# A nanobody against a putative zinc ribbon protein

The target was a putative zinc ribbon domain-containing protein from Butyricicoccus pullicaecorum, possibly one domain of it.

Target sequence: MQPMKFCQSCRLPLVPQVQGTEADGSKSESYCMYCYQNGAFTEELTMEDMITRRAPVFANSNPDMTIQEAFDLLHELLPKLERWKTIG

Starting nanobody: QVQLQESGGGLVQAGGSLRLSCAASGSPVSENAMTWYRQAPGKQREWVATMYSSGRTSYASSVEGRFTLSRDNAKNTVYLQMNSLKPEDTAVYYCNLLDRTYDYWGQGTQVTVSS

Folding the sequences together gives this model.
Amino acid sequence: MQPMKFCQSCRLPLVPQVQGTEADGSKSESYCMYCYQNGAFTEELTMEDMITRRAPVFANSNPDMTIQEAFDLLHELLPKLERWKTIG
Amino acid sequence: QVQLQESGGGLVQAGGSLRLSCAASGSPVSENAMTWYRQAPGKQREWVATMYSSGRTSYASSVEGRFTLSRDNAKNTVYLQMNSLKPEDTAVYYCNLLDRTYDYWGQGTQVTVSS
């Protein structure tokens, strides 16, 4: 089975139905539509704000995982993503 | 091209122990979060345990105190030591490597705990 790709801003599974758009209207290979439209991020926020937003959703899709555990895992994952890796 | 191969599953009596292995190739286990999930028939997949790249570990409450993660970086392998097994632990166990772009999953290994 092919591995699942992920949004390089919020780590949402990047399936075709949720791909964002580049400035020329083409589908983004890197970002979802909630994070990226028309070649630009839809929202300015910190990586910490993104993690805080995403942790409850991540925990909800993983039974027996608490929000704190989801938060810790996202702290491992998000700094590696293209949007956040240069901020350190 | 990351590949993961689980092994070590089997049939064991309640109270017994098993050690699962997840051998990785194509990416170092020391640089990635490595997780175990399990799925019993008719149930949602559930998170079991995570080893972070730092070596820190966390466990689902249902297994804490009974399961222990470890790793051998030279063999690029993560281990799940499962003690005091219960029939409720019966499931297919999956190893997962969380890369920045992709999740990589093994094929799973069956664990069956008889009463």
């Amino acid at each position: 089975m092919q591995p699942m790709k992920f949004c390089q801003s919020c780590r949402l599974p990047l399936v075709p139905q949720v791909q964002g758009t580049e400035a020329d209207g083409s589908k983004s290979e890197s970002y979802c539509m909630y994070c990226y439209q028309n070649g630009a991020f839809t929202e300015e926020l910190t990586m910490e704000d993104m993690i805080t937003r995403r942790a409850p959703v991540f925990a909800n899709s993983n039974p027996d995982m608490t929000i704190q555990e989801a938060f810790d895992l996202l702290h491992e994952l998000l700094p590696k993503l293209e949007r956040w890796k240069t901020i350190g | 091209q990351v590949q993961l191969q689980e092994s070590g599953g089997g049939l064991v009596q309640a109270g017994g122990s098993l050690r699962l292995s997840c051998a990785a190739s194509g990416s170092p286990v020391s640089e990635n979060a490595m997780t175990w999930y399990r799925q019993a028939p008719g149930k949602q997949r559930e998170w079991v345990a995570t080893m972070y790249s730092s070596g820190r570990t966390s466990y689902a409450s249902s297994v804490e105190g009974r399961f222990t993660l470890s790793r051998d970086n030279a063999k690029n392998t993560v281990y799940l030591q499962m003690n005091s097994l219960k029939p409720e632990d019966t499931a297919v166990y999956y190893c997962n490597l969380l890369d920045r772009t992709y999740d990589y999953w093994g094929q799973g290994t069956q664990v069956t705990v008889s009463s």

Both chains are numbered sequentially, without an antibody numbering scheme. The site comprised the target's N-terminal stretch from M1 to R11, a loop around P63, and a helical surface from E69 to E82. The nanobody's CDR3 ran along the first, its framework met the second, and CDR2 faced the third. Nothing was tested at the bench: all structures and effects on binding were computed. Each design was made from, and compared with, the best so far, called the parent.

Design 1. D99Q+T101N+D103W altered three CDR3 residues whose backbones hydrogen-bonded to target R11, F6 and M4, respectively. D103 also touched F6 and formed a salt bridge with R11. Predicted affinity decreased sharply, and no reliable pose emerged. Tryptophan may have been too large for position 103, although the three changes could not be separated.

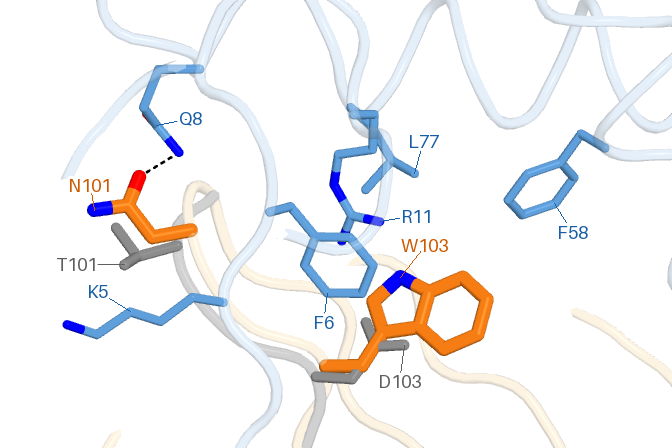
D103W and T101N near target K5, F6, Q8 and R11, with old side chains gray, new ones orange and target residues blue. These views use one predicted model apiece and draw its polar contacts as dashes; the description keeps to bonds found in a majority of the models.

Design 2. S53V+Y104E replaced a serine hydrogen-bonded to target E76 and a tyrosine resting on target P3. The design was predicted to bind more weakly, and its placement was uncertain. Valine lacks a hydroxyl to offer the carboxylate, and glutamate lacks a ring to lay against proline, so either loss could have mattered.

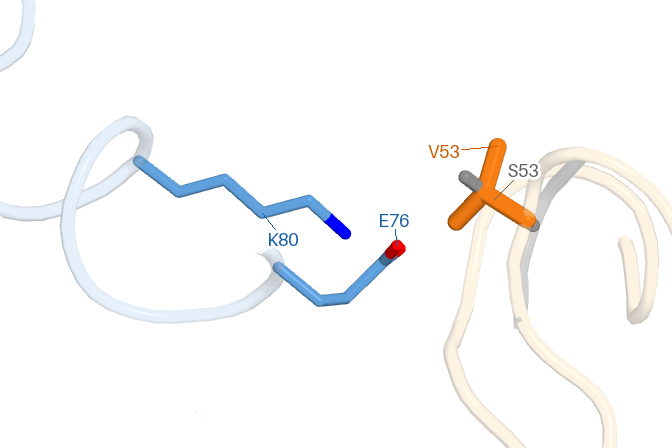
S53V, overlaid on the parent's pose, beside target E76 and K80.

Design 3. L98I+Y102F made conservative substitutions where leucine touched target L73 and L77 and tyrosine touched target P3 and K5. The result was a poorer predicted binder without a dependable pose. Altered branching or the missing hydroxyl might have been responsible, but the contacts did not show which.

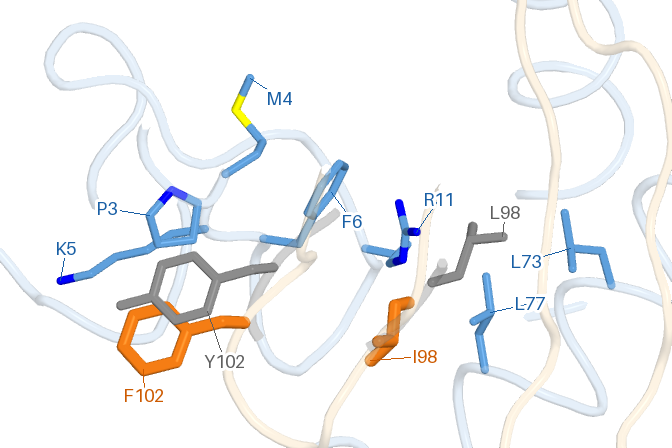
L98I and Y102F near target P3, K5, L73 and L77.

Design 4. S53I+Y102I put isoleucine in place of both the hydrogen-bond partner of target E76 and the ring against target P3 and K5. The pair was predicted to weaken binding, and the complex could not be modelled with confidence. Losing the hydroxyl at 53 or the tyrosine's broad surface at 102 was a plausible cause.

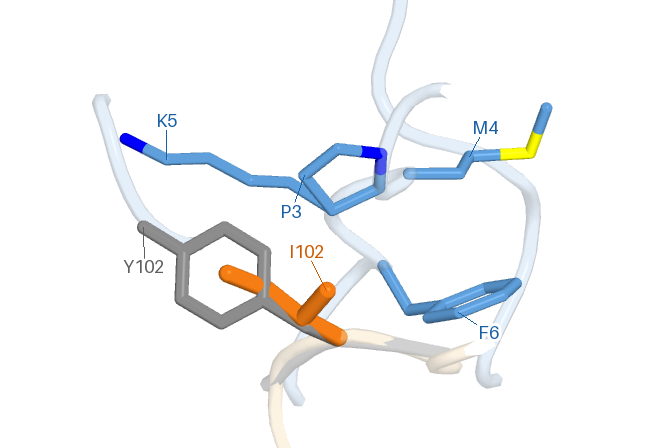
Y102I beside target P3, M4, K5 and F6.

Design 5. D99E+R100Q changed the tip of CDR3. The backbone of D99 bonded to target R11. R100 bonded to target Q8 through its backbone, touched K80 and paired with E82, but lay near the like charge of K85. Predicted affinity increased, and this became the parent. E99 kept the backbone bond, while Q100 added side-chain hydrogen bonds to target Q8 and E82 and contact with L81. Binder W47 lost a backbone bond to target P63. A neutral amide probably suited this patch of mixed charges, though E99 may have contributed.

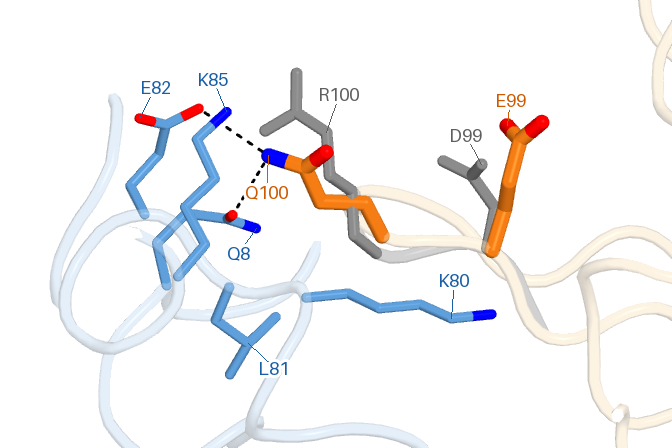
R100Q and D99E near target Q8, K80, L81, E82 and K85.

Design 6. S53Y+D103M enlarged the serine bonded to target E76 and the aspartate that met target F6 and R11. The design was expected to be a much weaker binder, and no trustworthy pose was found. Crowding at either position was a possible explanation.

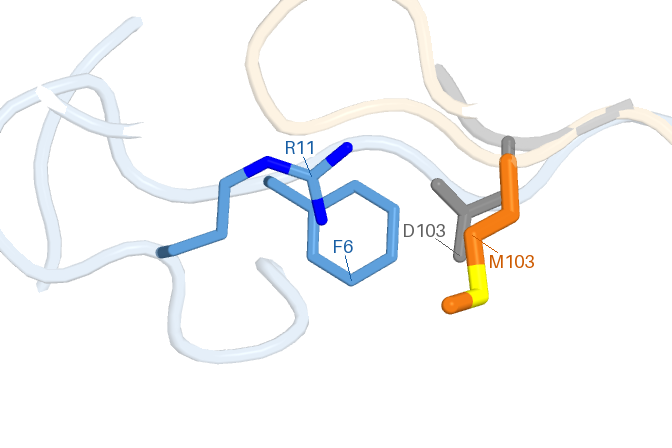
D103M, overlaid on the parent's pose, near target F6 and R11.

Design 7. T101R replaced a threonine that touched target K5 and shared a backbone hydrogen bond with F6. This single change was predicted to strengthen binding and was carried forward. Arginine preserved the backbone bond, lay against target Q8 and formed a salt bridge with E82, while binder W47 regained its bond to target P63. Position 101 apparently offered a favorable approach to the carboxylate that R100 had once engaged.

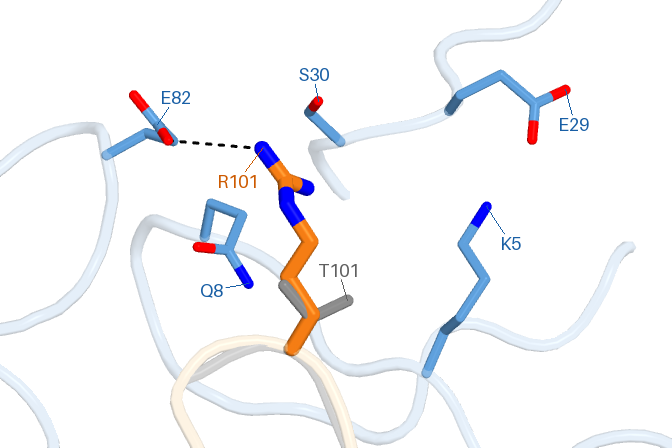
T101R among target K5, Q8, E29, S30 and E82.

Design 8. E99G+D103S removed two acidic side chains. E99 bonded to target R11 only through its backbone, whereas D103 formed a salt bridge with R11 and touched F6. The design was predicted to bind more tightly and became the parent. G99 retained its backbone bond. S103 gave up the salt bridge but still touched target F6 and restored the backbone bond to M4. Binder Y102 now reached target M4, and binder W105 reached M1. Smaller residues may have let CDR3 settle more closely along the target's N-terminal stretch.

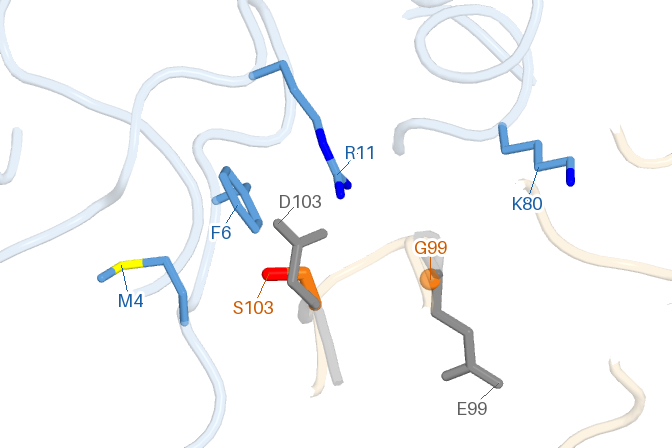
D103S and E99G near target M4, F6, R11 and K80.

Design 9. S103F placed a ring where serine touched target F6 and bonded to the backbone of M4. Predicted affinity fell steeply. Phenylalanine kept both contacts, but neighboring Y102 lost its contact with target M4. That modest difference hardly explained so large an effect. Together with the tryptophan and methionine designs, however, it suggested that position 103 tolerated bulk poorly.

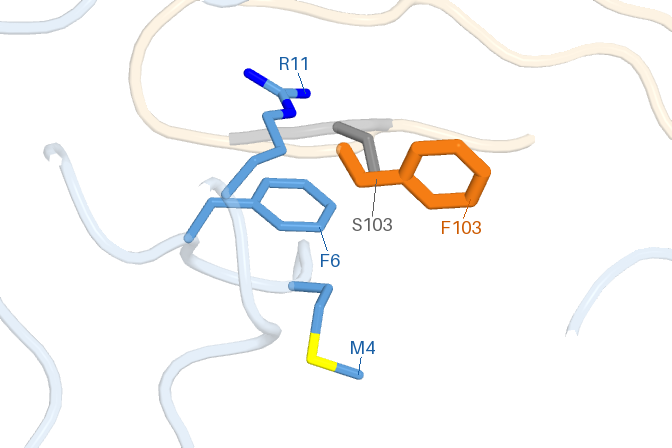
S103F beside target M4, F6 and R11.

Design 10. S53T+Y104S added a methyl group to the serine bonded to target E76 and removed the ring lying on target P3. This was a far poorer predicted binder, with no well-defined pose. Since threonine could still donate a hydrogen bond, loss of the tyrosine was the likelier cause.

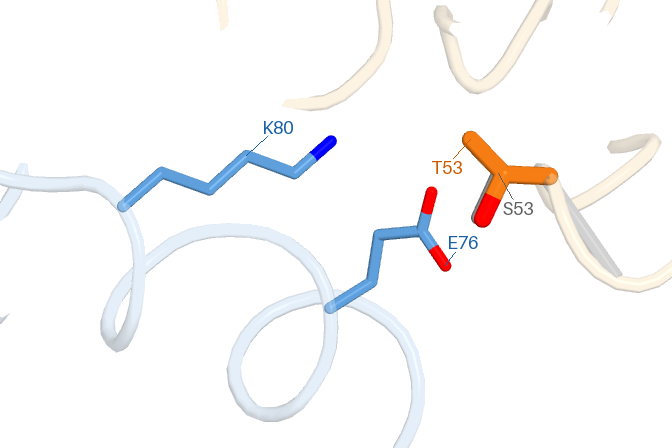
S53T, overlaid on the parent's pose, near target E76 and K80.

Design 11. T50K+Y104N replaced a threonine that only grazed target L73, along with the tyrosine on target P3. The design was predicted to bind much more weakly and could not be placed reliably. Lysine may have brought an unpaired charge against the leucine, and the proline again lost its aromatic partner.

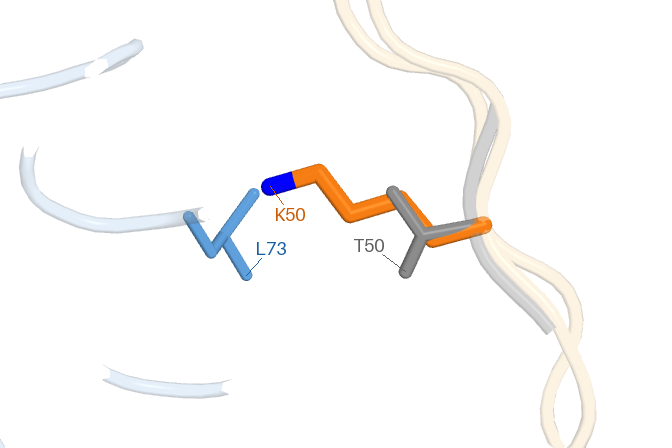
T50K, overlaid on the parent's pose, beside target L73.

Design 12. S58V+R101Y changed a serine with no steady target contact and the arginine that bonded to target F6 and S30, touched Q8 and paired with E82. Predicted affinity decreased. V58 made no lasting contact either. Y101 retained the F6 and Q8 contacts but lost S30 and exchanged the E82 salt bridge for a neutral hydrogen bond. Binder Q100 gained a bond to the backbone of target K80, which apparently did not make up for the lost charge pairing.

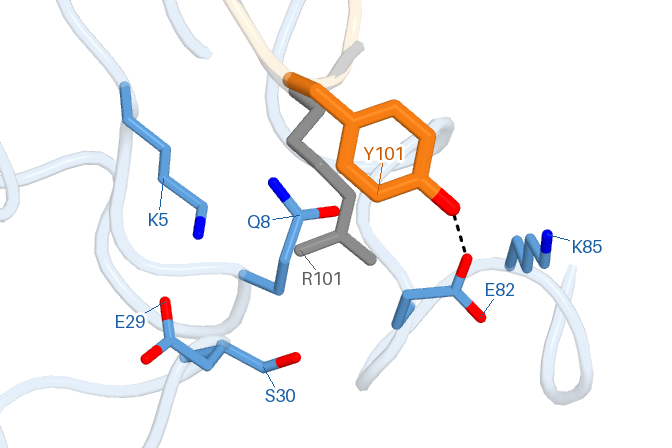
R101Y among target K5, Q8, S30, E82 and K85.

Design 13. A33L+G99P altered a CDR1 alanine that touched and backbone-bonded to target E76, and the glycine whose backbone bonded to target R11. The pair was predicted to weaken binding greatly. L33 reached target L73 and L77 and still touched E76, but both backbone bonds disappeared, as did the contacts of binder Y102 and W105 with target M4 and M1. Proline restricts the backbone and has no amide hydrogen, so it may have distorted CDR3. Leucine's bulk could also have interfered.

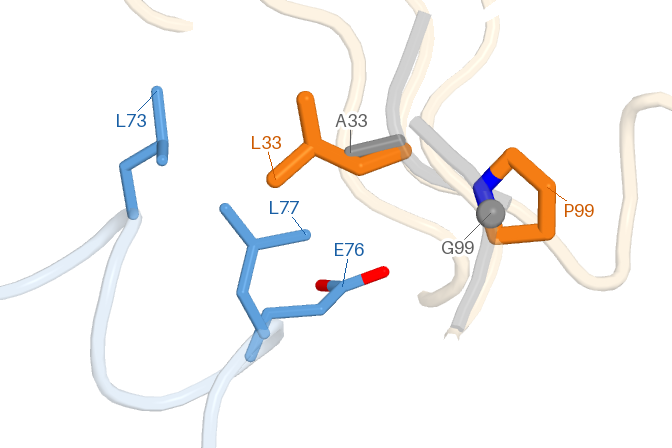
A33L and G99P, shown with target L73, E76 and L77.

Design 14. Y52F+S53T modified the tyrosine lying across target D72, L73 and E76 and the serine bonded to E76. The design was expected to be a stronger binder and became the parent. F52 covered the same residues, while T53 preserved both hydrogen bonds and also nestled against E76. Binder Y37 gained packing with target N62, and binder A33 lost it with E76. Threonine probably combined a useful hydroxyl with a closer fit, and its tolerance here pointed further to Y104S in design 10.

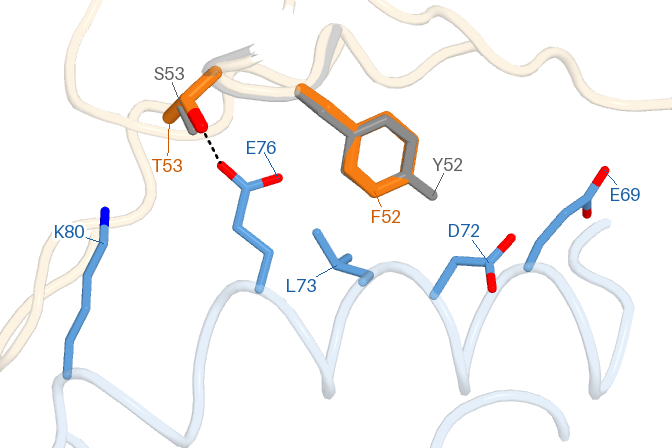
Y52F and S53T against target E69, D72, L73, E76 and K80.

Design 15. S58N+Y59I+L98Q changed a serine without steady contacts, a tyrosine that brushed target E69, and the leucine against target L73 and L77. This was a better predicted binder, and all three changes were kept. N58 touched target E69 and hydrogen-bonded to D72, whereas I59 remained peripheral. Q98 lost L73 but kept L77 and bonded to R11. Elsewhere, binder A33 and W47 regained contacts with target E76 and P63, while two other packing contacts lapsed. The two amides likely helped by reaching charged partners, though neither was tried alone.

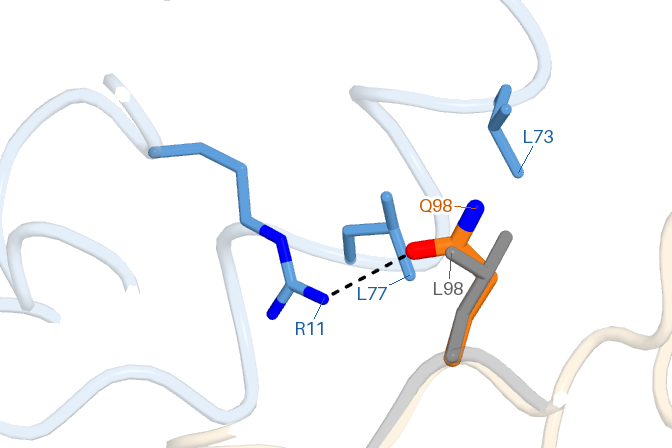
L98Q near target R11, L73 and L77.

Design 16. T35Y+F52N+Y102R replaced a threonine at the edge of target L73, the ring across target D72, L73 and E76, and the ring along target P3, M4 and K5. Predicted affinity dropped markedly, and no credible pose remained. Two aromatic contact surfaces were gone, and arginine may have been repelled by target K5, but no single cause could be identified.

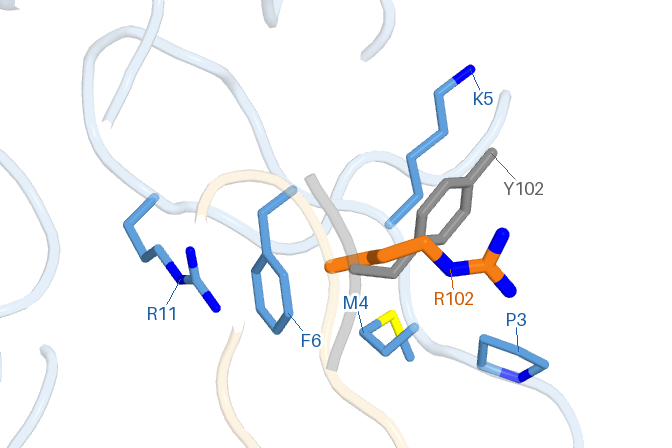
Y102R, overlaid on the parent's pose, near target P3, M4, K5 and F6.

Design 15 was the best overall. It carried Y52F+S53T+S58N+Y59I+L98Q+D99G+R100Q+T101R+D103S, had a confidently modelled interface, and was predicted to bind far more tightly than the starting nanobody.

Final nanobody: QVQLQESGGGLVQAGGSLRLSCAASGSPVSENAMTWYRQAPGKQREWVATMFTSGRTNIASSVEGRFTLSRDNAKNTVYLQMNSLKPEDTAVYYCNLQGQRYSYWGQGTQVTVSS

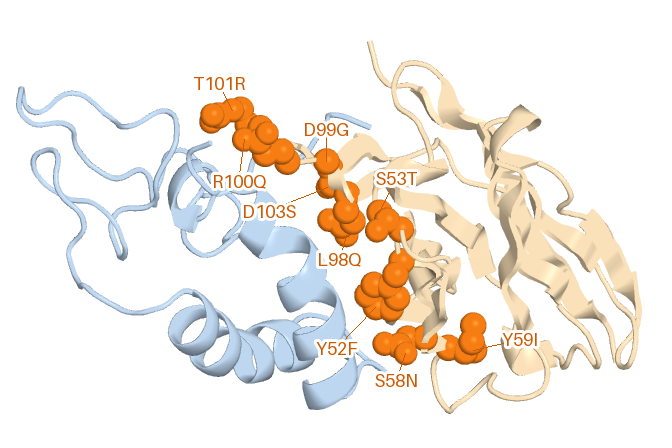
The final complex, with the target pale blue, the binder pale orange and side chains that differ from the start as orange spheres.

The predictions favored a CDR3 held by backbone hydrogen bonds to target M4, F6, Q8 and R11. Its preferred residues were glycine at 99, serine at 103, glutamines at 98 and 100, arginine at 101 to pair with target E82, and tyrosines at 102 and 104 around target P3. Against the helical surface, they favored an aromatic ring at binder position 52, a small hydroxyl-bearing residue at 53 for target E76, and N58 beside the unchanged R56 for target D72. Framework residues, including W47, covered the target's P63 loop and were never varied.

The clearest thing to avoid was bulk at binder position 103. The predictions also disfavored proline at 99, loss of the charge at 101, replacement of either CDR3 tyrosine, nonpolar or large residues at 53, and enlargement of 33, 35 or 50, although these were tried only alongside other changes.